The target is human cadherin-23, represented here by a single cadherin domain; the full protein is best known for its part in the tip links of inner-ear hair cells.

Target, cadherin-23 domain: HNQPYSVRIPENTPVGTPIFIVNATDPDLGAGGSVLYSFQPPSQFFAIDSARGIVTVIRELDYETTQAYQLTVNATDQDKTRPLSTLANLAIIITDVQDMDPIF

The site combines several kinds of surface. Strand residues I19, F20, I21 and I54 offer greasy side chains, with P18 beside them. The loop P14 to P18 lies on one side, N23 and R52 add polar groups, and the strand from Y5 to P10 has backbone available for pairing. The loop from D101 to F104 adds more hydrophobic surface.

The binder is a 92-residue minibinder, and it is the first current lead.

Starting binder: SRYRRRLRRRYRRIIRRFRRLLRRARRLGLSQLVRHIEFFILMAEQAIKNGGFPLPIETVIPQNGQQIPIVANSAAEPADALENALRILAQQ

Computed backbone of the complex, before any changes:
Amino acid sequence: HNQPYSVRIPENTPVGTPIFIVNATDPDLGAGGSVLYSFQPPSQFFAIDSARGIVTVIRELDYETTQAYQLTVNATDQDKTRPLSTLANLAIIITDVQDMDPIF
Amino acid sequence: SRYRRRLRRRYRRIIRRFRRLLRRARRLGLSQLVRHIEFFILMAEQAIKNGGFPLPIETVIPQNGQQIPIVANSAAEPADALENALRILAQQ
Repeated sequence: HNQPYSVRIPENTPVGTPIFIVNATDPDLGAGGSVLYSFQPPSQFFAIDSARGIVTVIRELDYETTQAYQLTVNATDQDKTRPLSTLANLAIIITDVQDMDPIF
Repeated sequence: SRYRRRLRRRYRRIIRRFRRLLRRARRLGLSQLVRHIEFFILMAEQAIKNGGFPLPIETVIPQNGQQIPIVANSAAEPADALENALRILAQQ
């Protein structure tokens, strides 16, 4: 299956919103049933739940500042004597939300 | 506040459907479906606070050698899609 993963979210997506769930593609990961997910390096704007691979917004987004984030997800099988790791790319694309405030 | 009450009622109903599906998926040992239902429960809990889902939602459930797509353009669609995924996987 093709990587990278991609998701589009509006810039006004609130802090605390879950936006994506990562699927590990390593065929060996089912043997022990345990995978640990992390961003490598960590992101200041998104967190990933280590057990479930759920990505959540942790900092307010601003389209004018950053229109897209390219994140690397590490998925590691921690139940084996020799842990296996997989890296995947996740692109988070921020969409512009027009503010209709008439202040000018 | 009537809008907020209606919103909470809608999402509580959706969450009850998700929880019933979750129990069934757990009994069948469908671990990837379980993960995805848990994701949708978290989204729905946050949607009560946020005033709705961040739509559209697109994801794929990789379970038992299948890739079951979930696409939702409205708040009601994820529960129907998850129920369909469960029916497909339970027949295997």

In its modelled complex, helix 2 does most of the work: binder F39 covers target P18, I19, F20, I21 and I54, while R35, H36, Q46 and N50 make contacts around it. Every structure here is a model, and every effect on binding is read from a computed interface score, with no experiment behind it.

The first mutant carries Q46→W, on helix 2 of the binder. It is a poorer predicted binder than the current lead. Q46 lies against target G16, T17 and P18; W46 covers the same three and adds V15. The pose shifts, though, and binder N50 loses its H-bond to T17. The larger ring may gain its contact at the expense of its neighbor's. The starting design remains the lead.

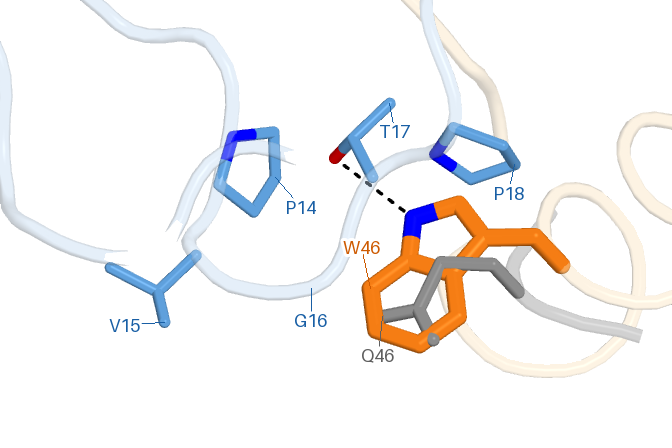
Close-up of Q46→W, with the old side chain in gray, the new one in orange and target residues P14, V15, G16, T17 and P18 in blue. Here and below, any dashes link polar atoms that lie close in one sampled model; the text follows the consensus of the predictions, so the two can differ.

Next, Q46→Y and N50→M go in together on helix 2. The pair is computed to be unfavorable. Y46 still rests on target G16, T17 and P18, but M50 only grazes P14, where N50 packs against P14 and H-bonds to T17. Methionine's side chain is nonpolar and cannot replace that H-bond, a likely part of the loss, although the two edits are not separated. The lead is unchanged.

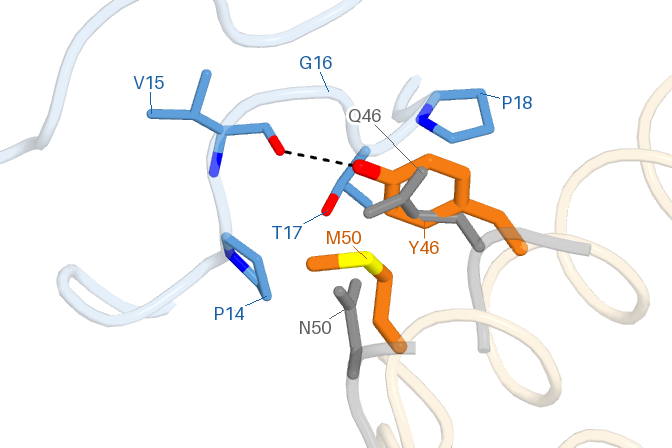
Close-up of Q46→Y and N50→M, with target residues P14, V15, G16, T17 and P18 drawn.

R35→L is a single edit in the middle of helix 2, and it is a far poorer predicted binder. In the lead, R35 packs on target I21, H-bonds to N23, and reaches the backbone of V22 and R52 with its side chain. L35 has no placement the model is sure of. Leucine is nonpolar, so it cannot make those H-bonds, which probably explains much of the drop. The starting design stays in place.

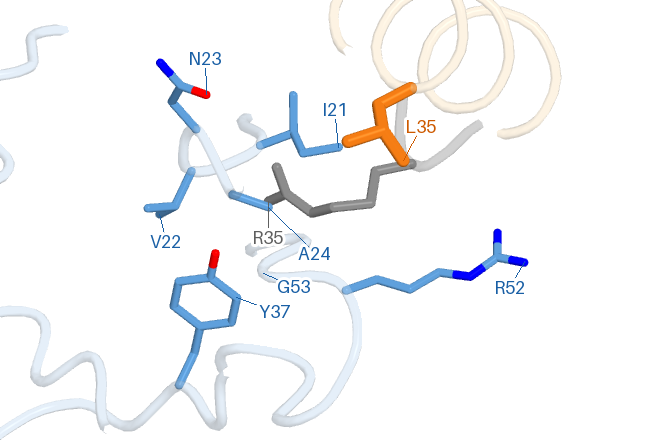
Close-up of R35→L, with target residues I21, V22, N23, A24, Y37, R52 and G53 drawn.

Another mutant joins L42→P on helix 2 with P62→K on strand 1. Computed binding falls by a large margin. L42 has only light contact with target P18, R52 and I54, and P62 packs on N23; neither replacement is placed reliably. Proline tends to disrupt helices, so L42→P is a plausible culprit, but the pair leaves the blame unassigned. The lead does not move.

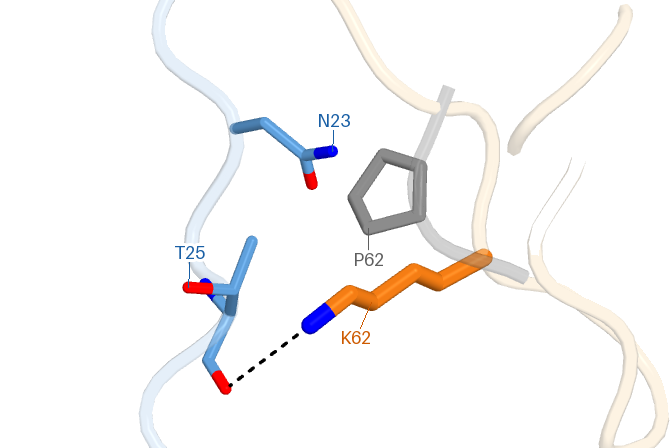
Close-up of P62→K, with target residues N23 and T25 drawn.

E38→D and F39→W, neighbors on helix 2, are tested together, and the result is computed to be strongly unfavorable. E38 merely brushes target R52, whereas F39 covers P18, I19, F20, I21 and I54. Neither new side chain has a trustworthy position. Tryptophan is larger than phenylalanine and may not fit the same space, though E38→D shares the test. The lead holds.

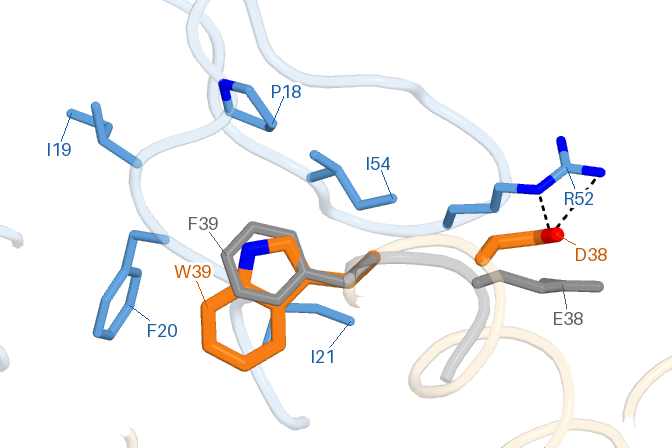
Close-up of F39→W and E38→D, with target residues P18, I19, F20, I21, R52 and I54 drawn.

F39→P and L42→F make up the following mutant, again on helix 2. It is a far poorer predicted binder. F39's broad contact with target P18, I19, F20, I21 and I54 has no dependable successor, and F42 is placed no better. Proline supplies no aromatic ring and fits poorly inside a helix, a likely reason, with F42's share unknown. The starting design is still the lead.

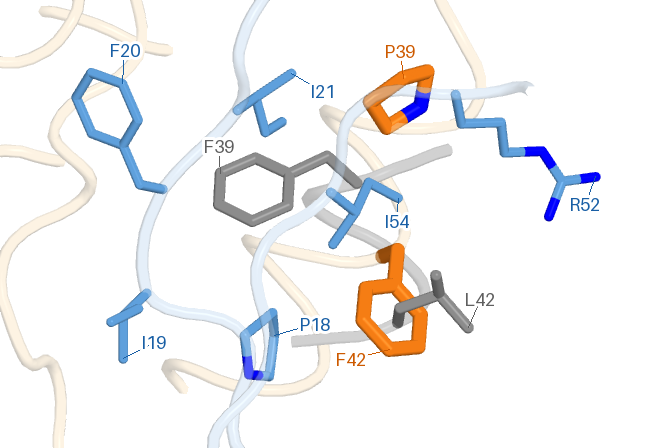
Close-up of F39→P and L42→F, with target residues P18, I19, F20, I21, R52 and I54 drawn.

P56→A sits on strand 1 of the binder, and this single edit is computed to be favorable. Neither P56 nor A56 has a lasting target contact. Elsewhere, binder F53 now packs on target N12, T13 and P14, while H-bonds from R35 to N23 and from N50 to T17 disappear, along with Q46's contact with T17. Alanine restricts the backbone less than proline, which may let the strand and nearby loop settle differently; the contacts alone do not settle the matter. The mutant with A56 becomes the current lead.

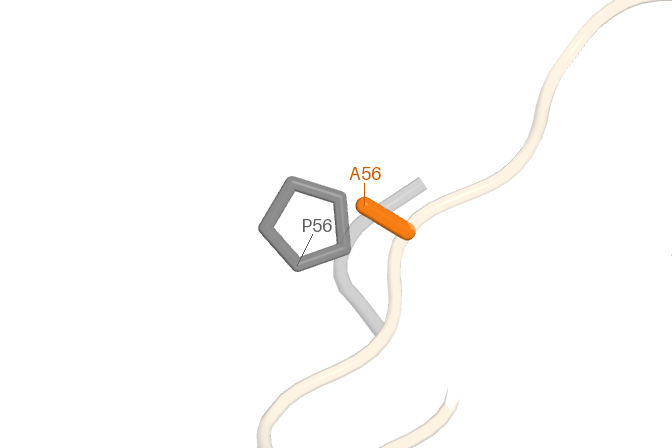
Close-up of P56→A, where no target residue is close enough to be drawn.

On that lead, F39→L on helix 2 is combined with F53→W in the loop before strand 1. The mutant is a far poorer predicted binder. F39 spans target P18, I19, F20, I21 and I54, and F53 touches N12, T13 and P14; L39 and W53 both lack a confident position. Leucine is greasy but has no aromatic ring, which may matter at 39, yet W53 could also contribute. The A56 design remains the lead.

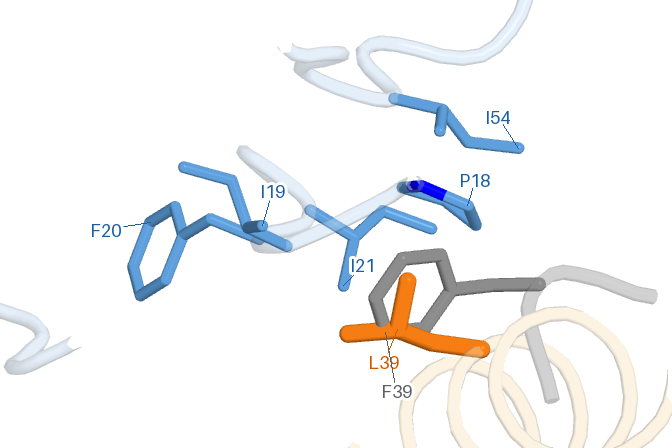
Close-up of F39→L, with target residues P18, I19, F20, I21 and I54 drawn.

Q46→W returns, now in the A56 lead and alongside V60→T on strand 1. This pair makes a better predicted binder. W46 packs on target G16, T17 and P18 and H-bonds to T17, where Q46 has only G16 and P18. T60's backbone H-bonds to N23, which V60 only grazes. The pose moves, bringing binder R10, Y11 and F18 to F104, while M43, N50 and F53 each give up a contact. Tryptophan offers both a large aromatic surface and a polar N–H, which suits the new contacts, but the gain belongs to the pair in this background. The mutant is the new lead.

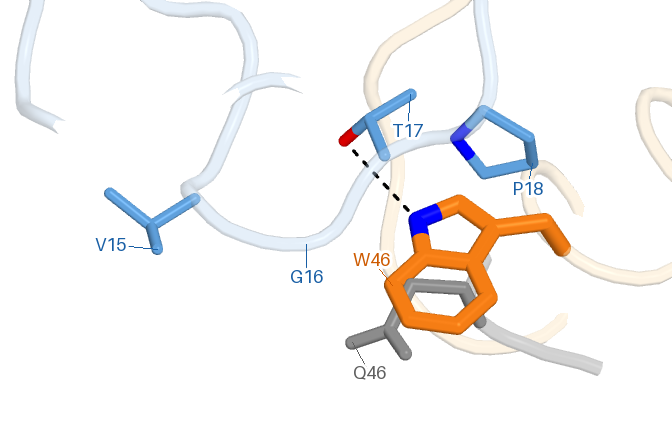
Close-up of Q46→W, with target residues V15, G16, T17 and P18 drawn.

F53→H, in the loop, comes with P78→L on helix 3. Together they are computed to be favorable. F53 already packs on target I103 and F104; H53 keeps both and adds a side-chain H-bond to the backbone of P102. L78 touches F104 only lightly, where P78 packs on I103 and F104. Binder Y3 and R10 now reach I103, and A56 reaches R8, while F18, M43 and I61 each lose a contact. Histidine is both aromatic and polar, a fair reason for its mixed contacts, though the gain cannot be divided between the edits. This mutant takes over as the lead.

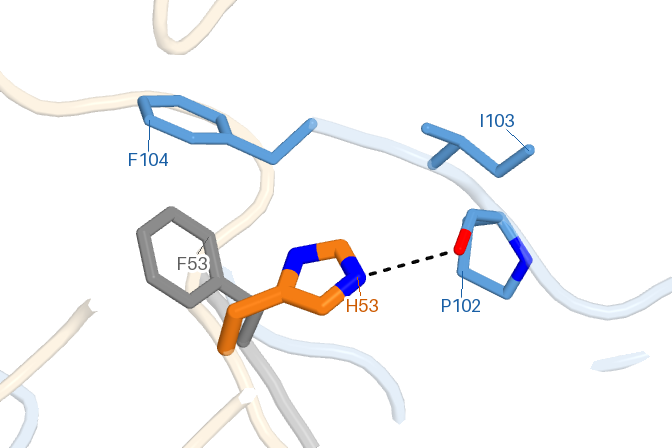
Close-up of F53→H, with target residues P102, I103 and F104 drawn.

L78→I, on helix 3, leaves predicted binding about where it was. L78's faint touch on target F104 disappears, and Y3 and R10 lose I103, while binder P54 gains I9. Leucine and isoleucine are similar in size and greasiness, which fits the small effect. The lead keeps L78.

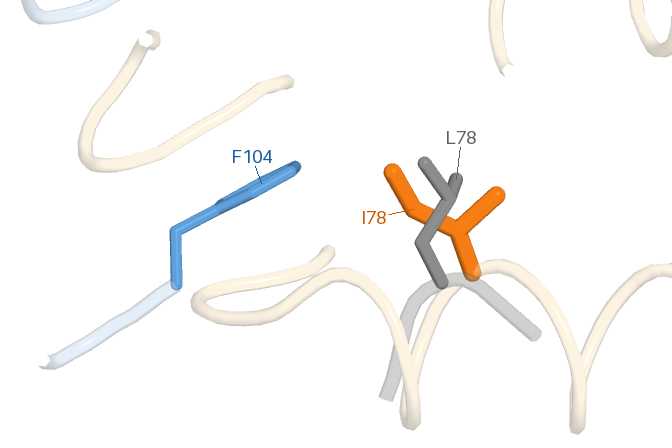
Close-up of L78→I, with target residue F104 drawn.

F39→Y on helix 2 and E58→R on strand 1 form the next mutant, a far poorer predicted binder. F39 covers target P18, I19, F20, I21 and I54; E58 pairs backbone to backbone with S6 and also H-bonds to it through its side chain. Neither Y39 nor R58 is modelled with confidence. Tyrosine adds a polar hydroxyl to a greasy contact, and arginine reverses glutamate's charge; either could hurt. The lead is retained.

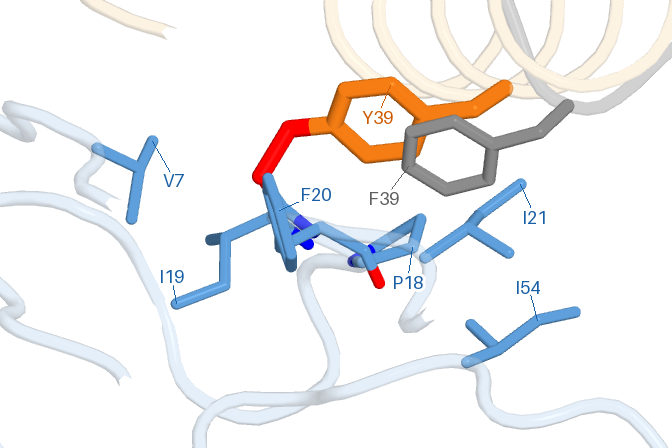
Close-up of F39→Y, with target residues V7, P18, I19, F20, I21 and I54 drawn.

L55→S, on strand 1, is computed to be neutral, or close to it. L55 packs on target R8, P10, T95 and P102. S55 loses that packing but keeps the backbone pairing with R8 and adds a side-chain H-bond to R8's backbone. The polar contact may offset the lost greasy one. P54 gains I9, while R10, L42 and A56 each lose a contact. L55 stays in the lead.

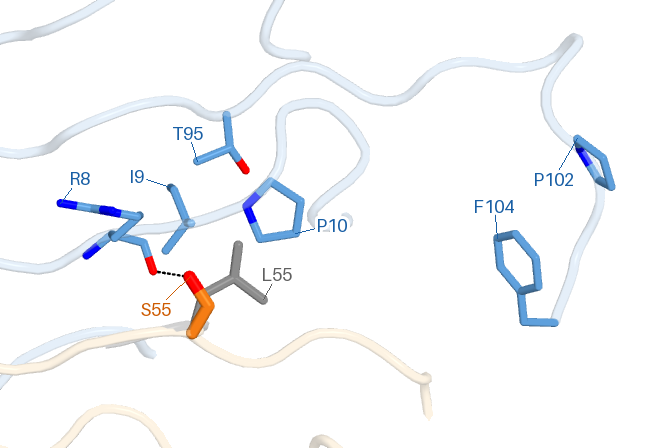
Close-up of L55→S, with target residues R8, I9, P10, T95, P102 and F104 drawn.

L42→E, on helix 2, also makes almost no difference to predicted binding. L42 packs on target P18; E42 forms a salt bridge with R52 instead. Opposite charges attract, and that gain may roughly balance the lost packing. The lead carries on with L42.

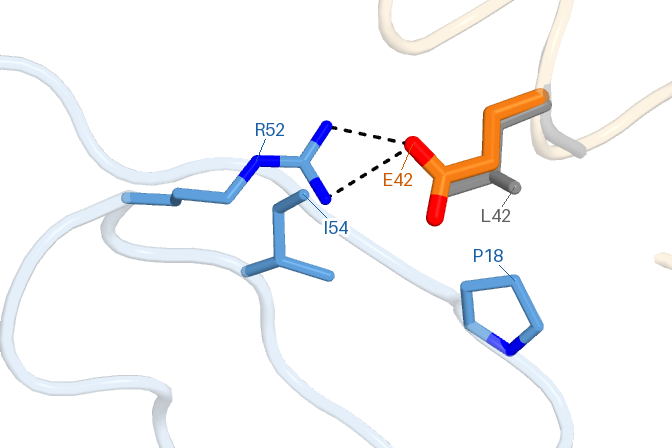
Close-up of L42→E, with target residues P18, R52 and I54 drawn.

F39→Y appears again, this time with T59→D on strand 1, and the pair is computed to be strongly unfavorable. F39 has its usual five target partners, P18, I19, F20, I21 and I54, and T59 packs on F20. The model places neither Y39 nor D59 reliably. Both edits put more polar chemistry beside greasy residues, a plausible reason, but their shares stay unknown. The lead is kept.

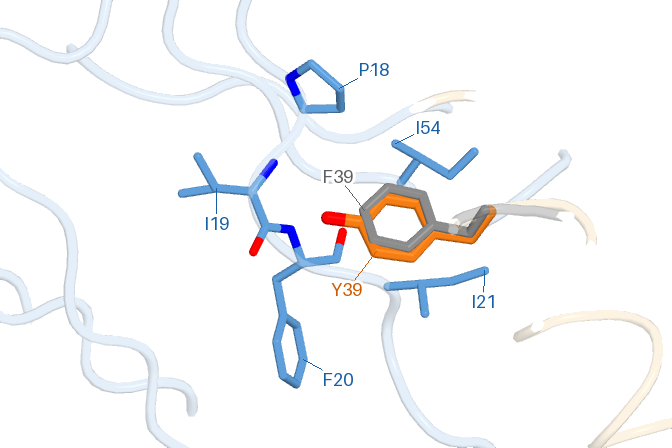
Close-up of F39→Y, with target residues P18, I19, F20, I21 and I54 drawn.

A56→Q on strand 1 and N73→M in a loop give a far poorer predicted binder. A56 packs on target R8 and pairs with it backbone to backbone; Q56 has only a side-chain H-bond to R8. N73's slight contact with R8 and F104 vanishes in M73. The pose shifts, and W46 loses its H-bond to T17 while gaining P14. Glutamine's greater bulk may disturb the strand pairing, though N73→M is not ruled out. The lead stands.

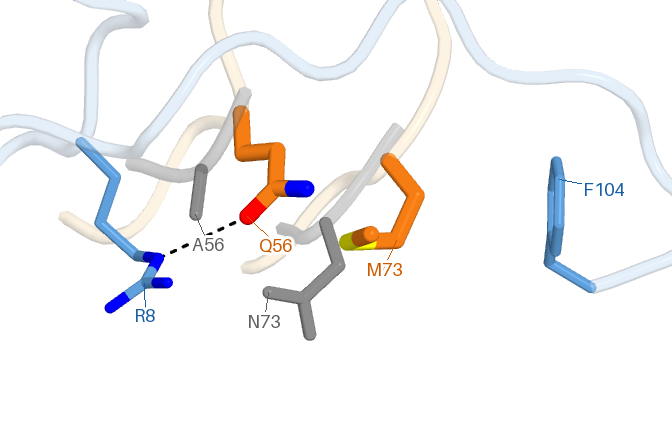
Close-up of A56→Q and N73→M, with target residues R8 and F104 drawn.

F39→H is tested by itself on helix 2, and it is a far poorer predicted binder. F39 packs on target P18, I19, F20, I21 and I54; H39 has no confident placement. Histidine keeps an aromatic ring but is more polar, which probably suits this greasy patch less. Here the loss belongs to position 39 alone. The lead is unchanged.

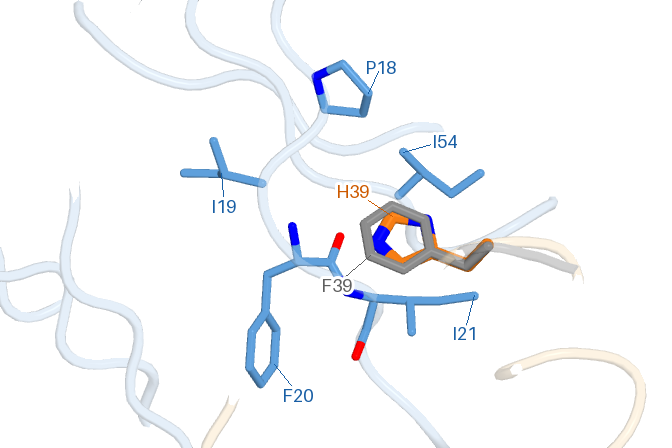
Close-up of F39→H, laid onto the earlier design's pose, with target residues P18, I19, F20, I21 and I54 drawn.

The best design overall is therefore the lead that carries W46, H53, A56, T60 and L78, with a computed gain over the starting binder that is large.

Final binder: SRYRRRLRRRYRRIIRRFRRLLRRARRLGLSQLVRHIEFFILMAEWAIKNGGHPLAIETTIPQNGQQIPIVANSAAELADALENALRILAQQ

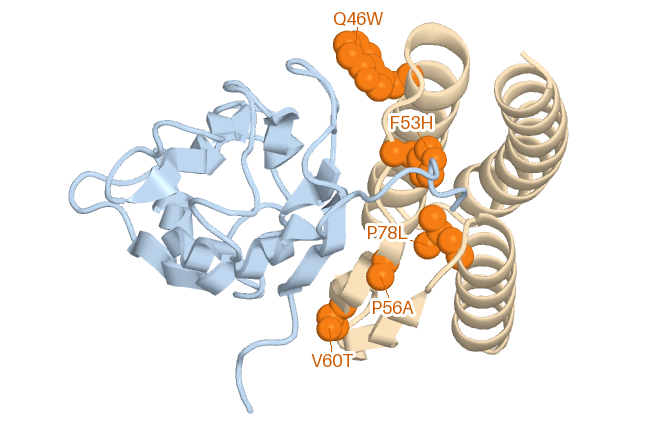
The whole final complex, with the target in pale blue, the binder in pale orange and the side chains that differ from the start shown as orange spheres.

For this target, the predictions favor a helix that sets phenylalanine at 39 against P18, I19, F20, I21 and I54. W, P, L, Y and H all accompany large predicted losses there, although only H is tested alone. R35 also looks important: its side chain reaches the backbone of V22 and R52, and nonpolar leucine fares far worse.

Near G16 to P18, tryptophan at 46 is favored only in the later background and together with T60; alone in the starting design it is unfavorable. At 56, small alanine improves on proline, while glutamine, tested with M73, does not hold up. Strand 1 should keep its backbone pairing with S6 and R8. Near P102 to F104, an aromatic side chain that can also H-bond, such as H53, looks useful, with its credit shared with L78.

Positions 42, 55 and 78 are more forgiving: E42, S55 and I78 each score about level with the lead. What to avoid, on these predictions, is replacing F39, removing R35's polar reach, or adding bulk at 56.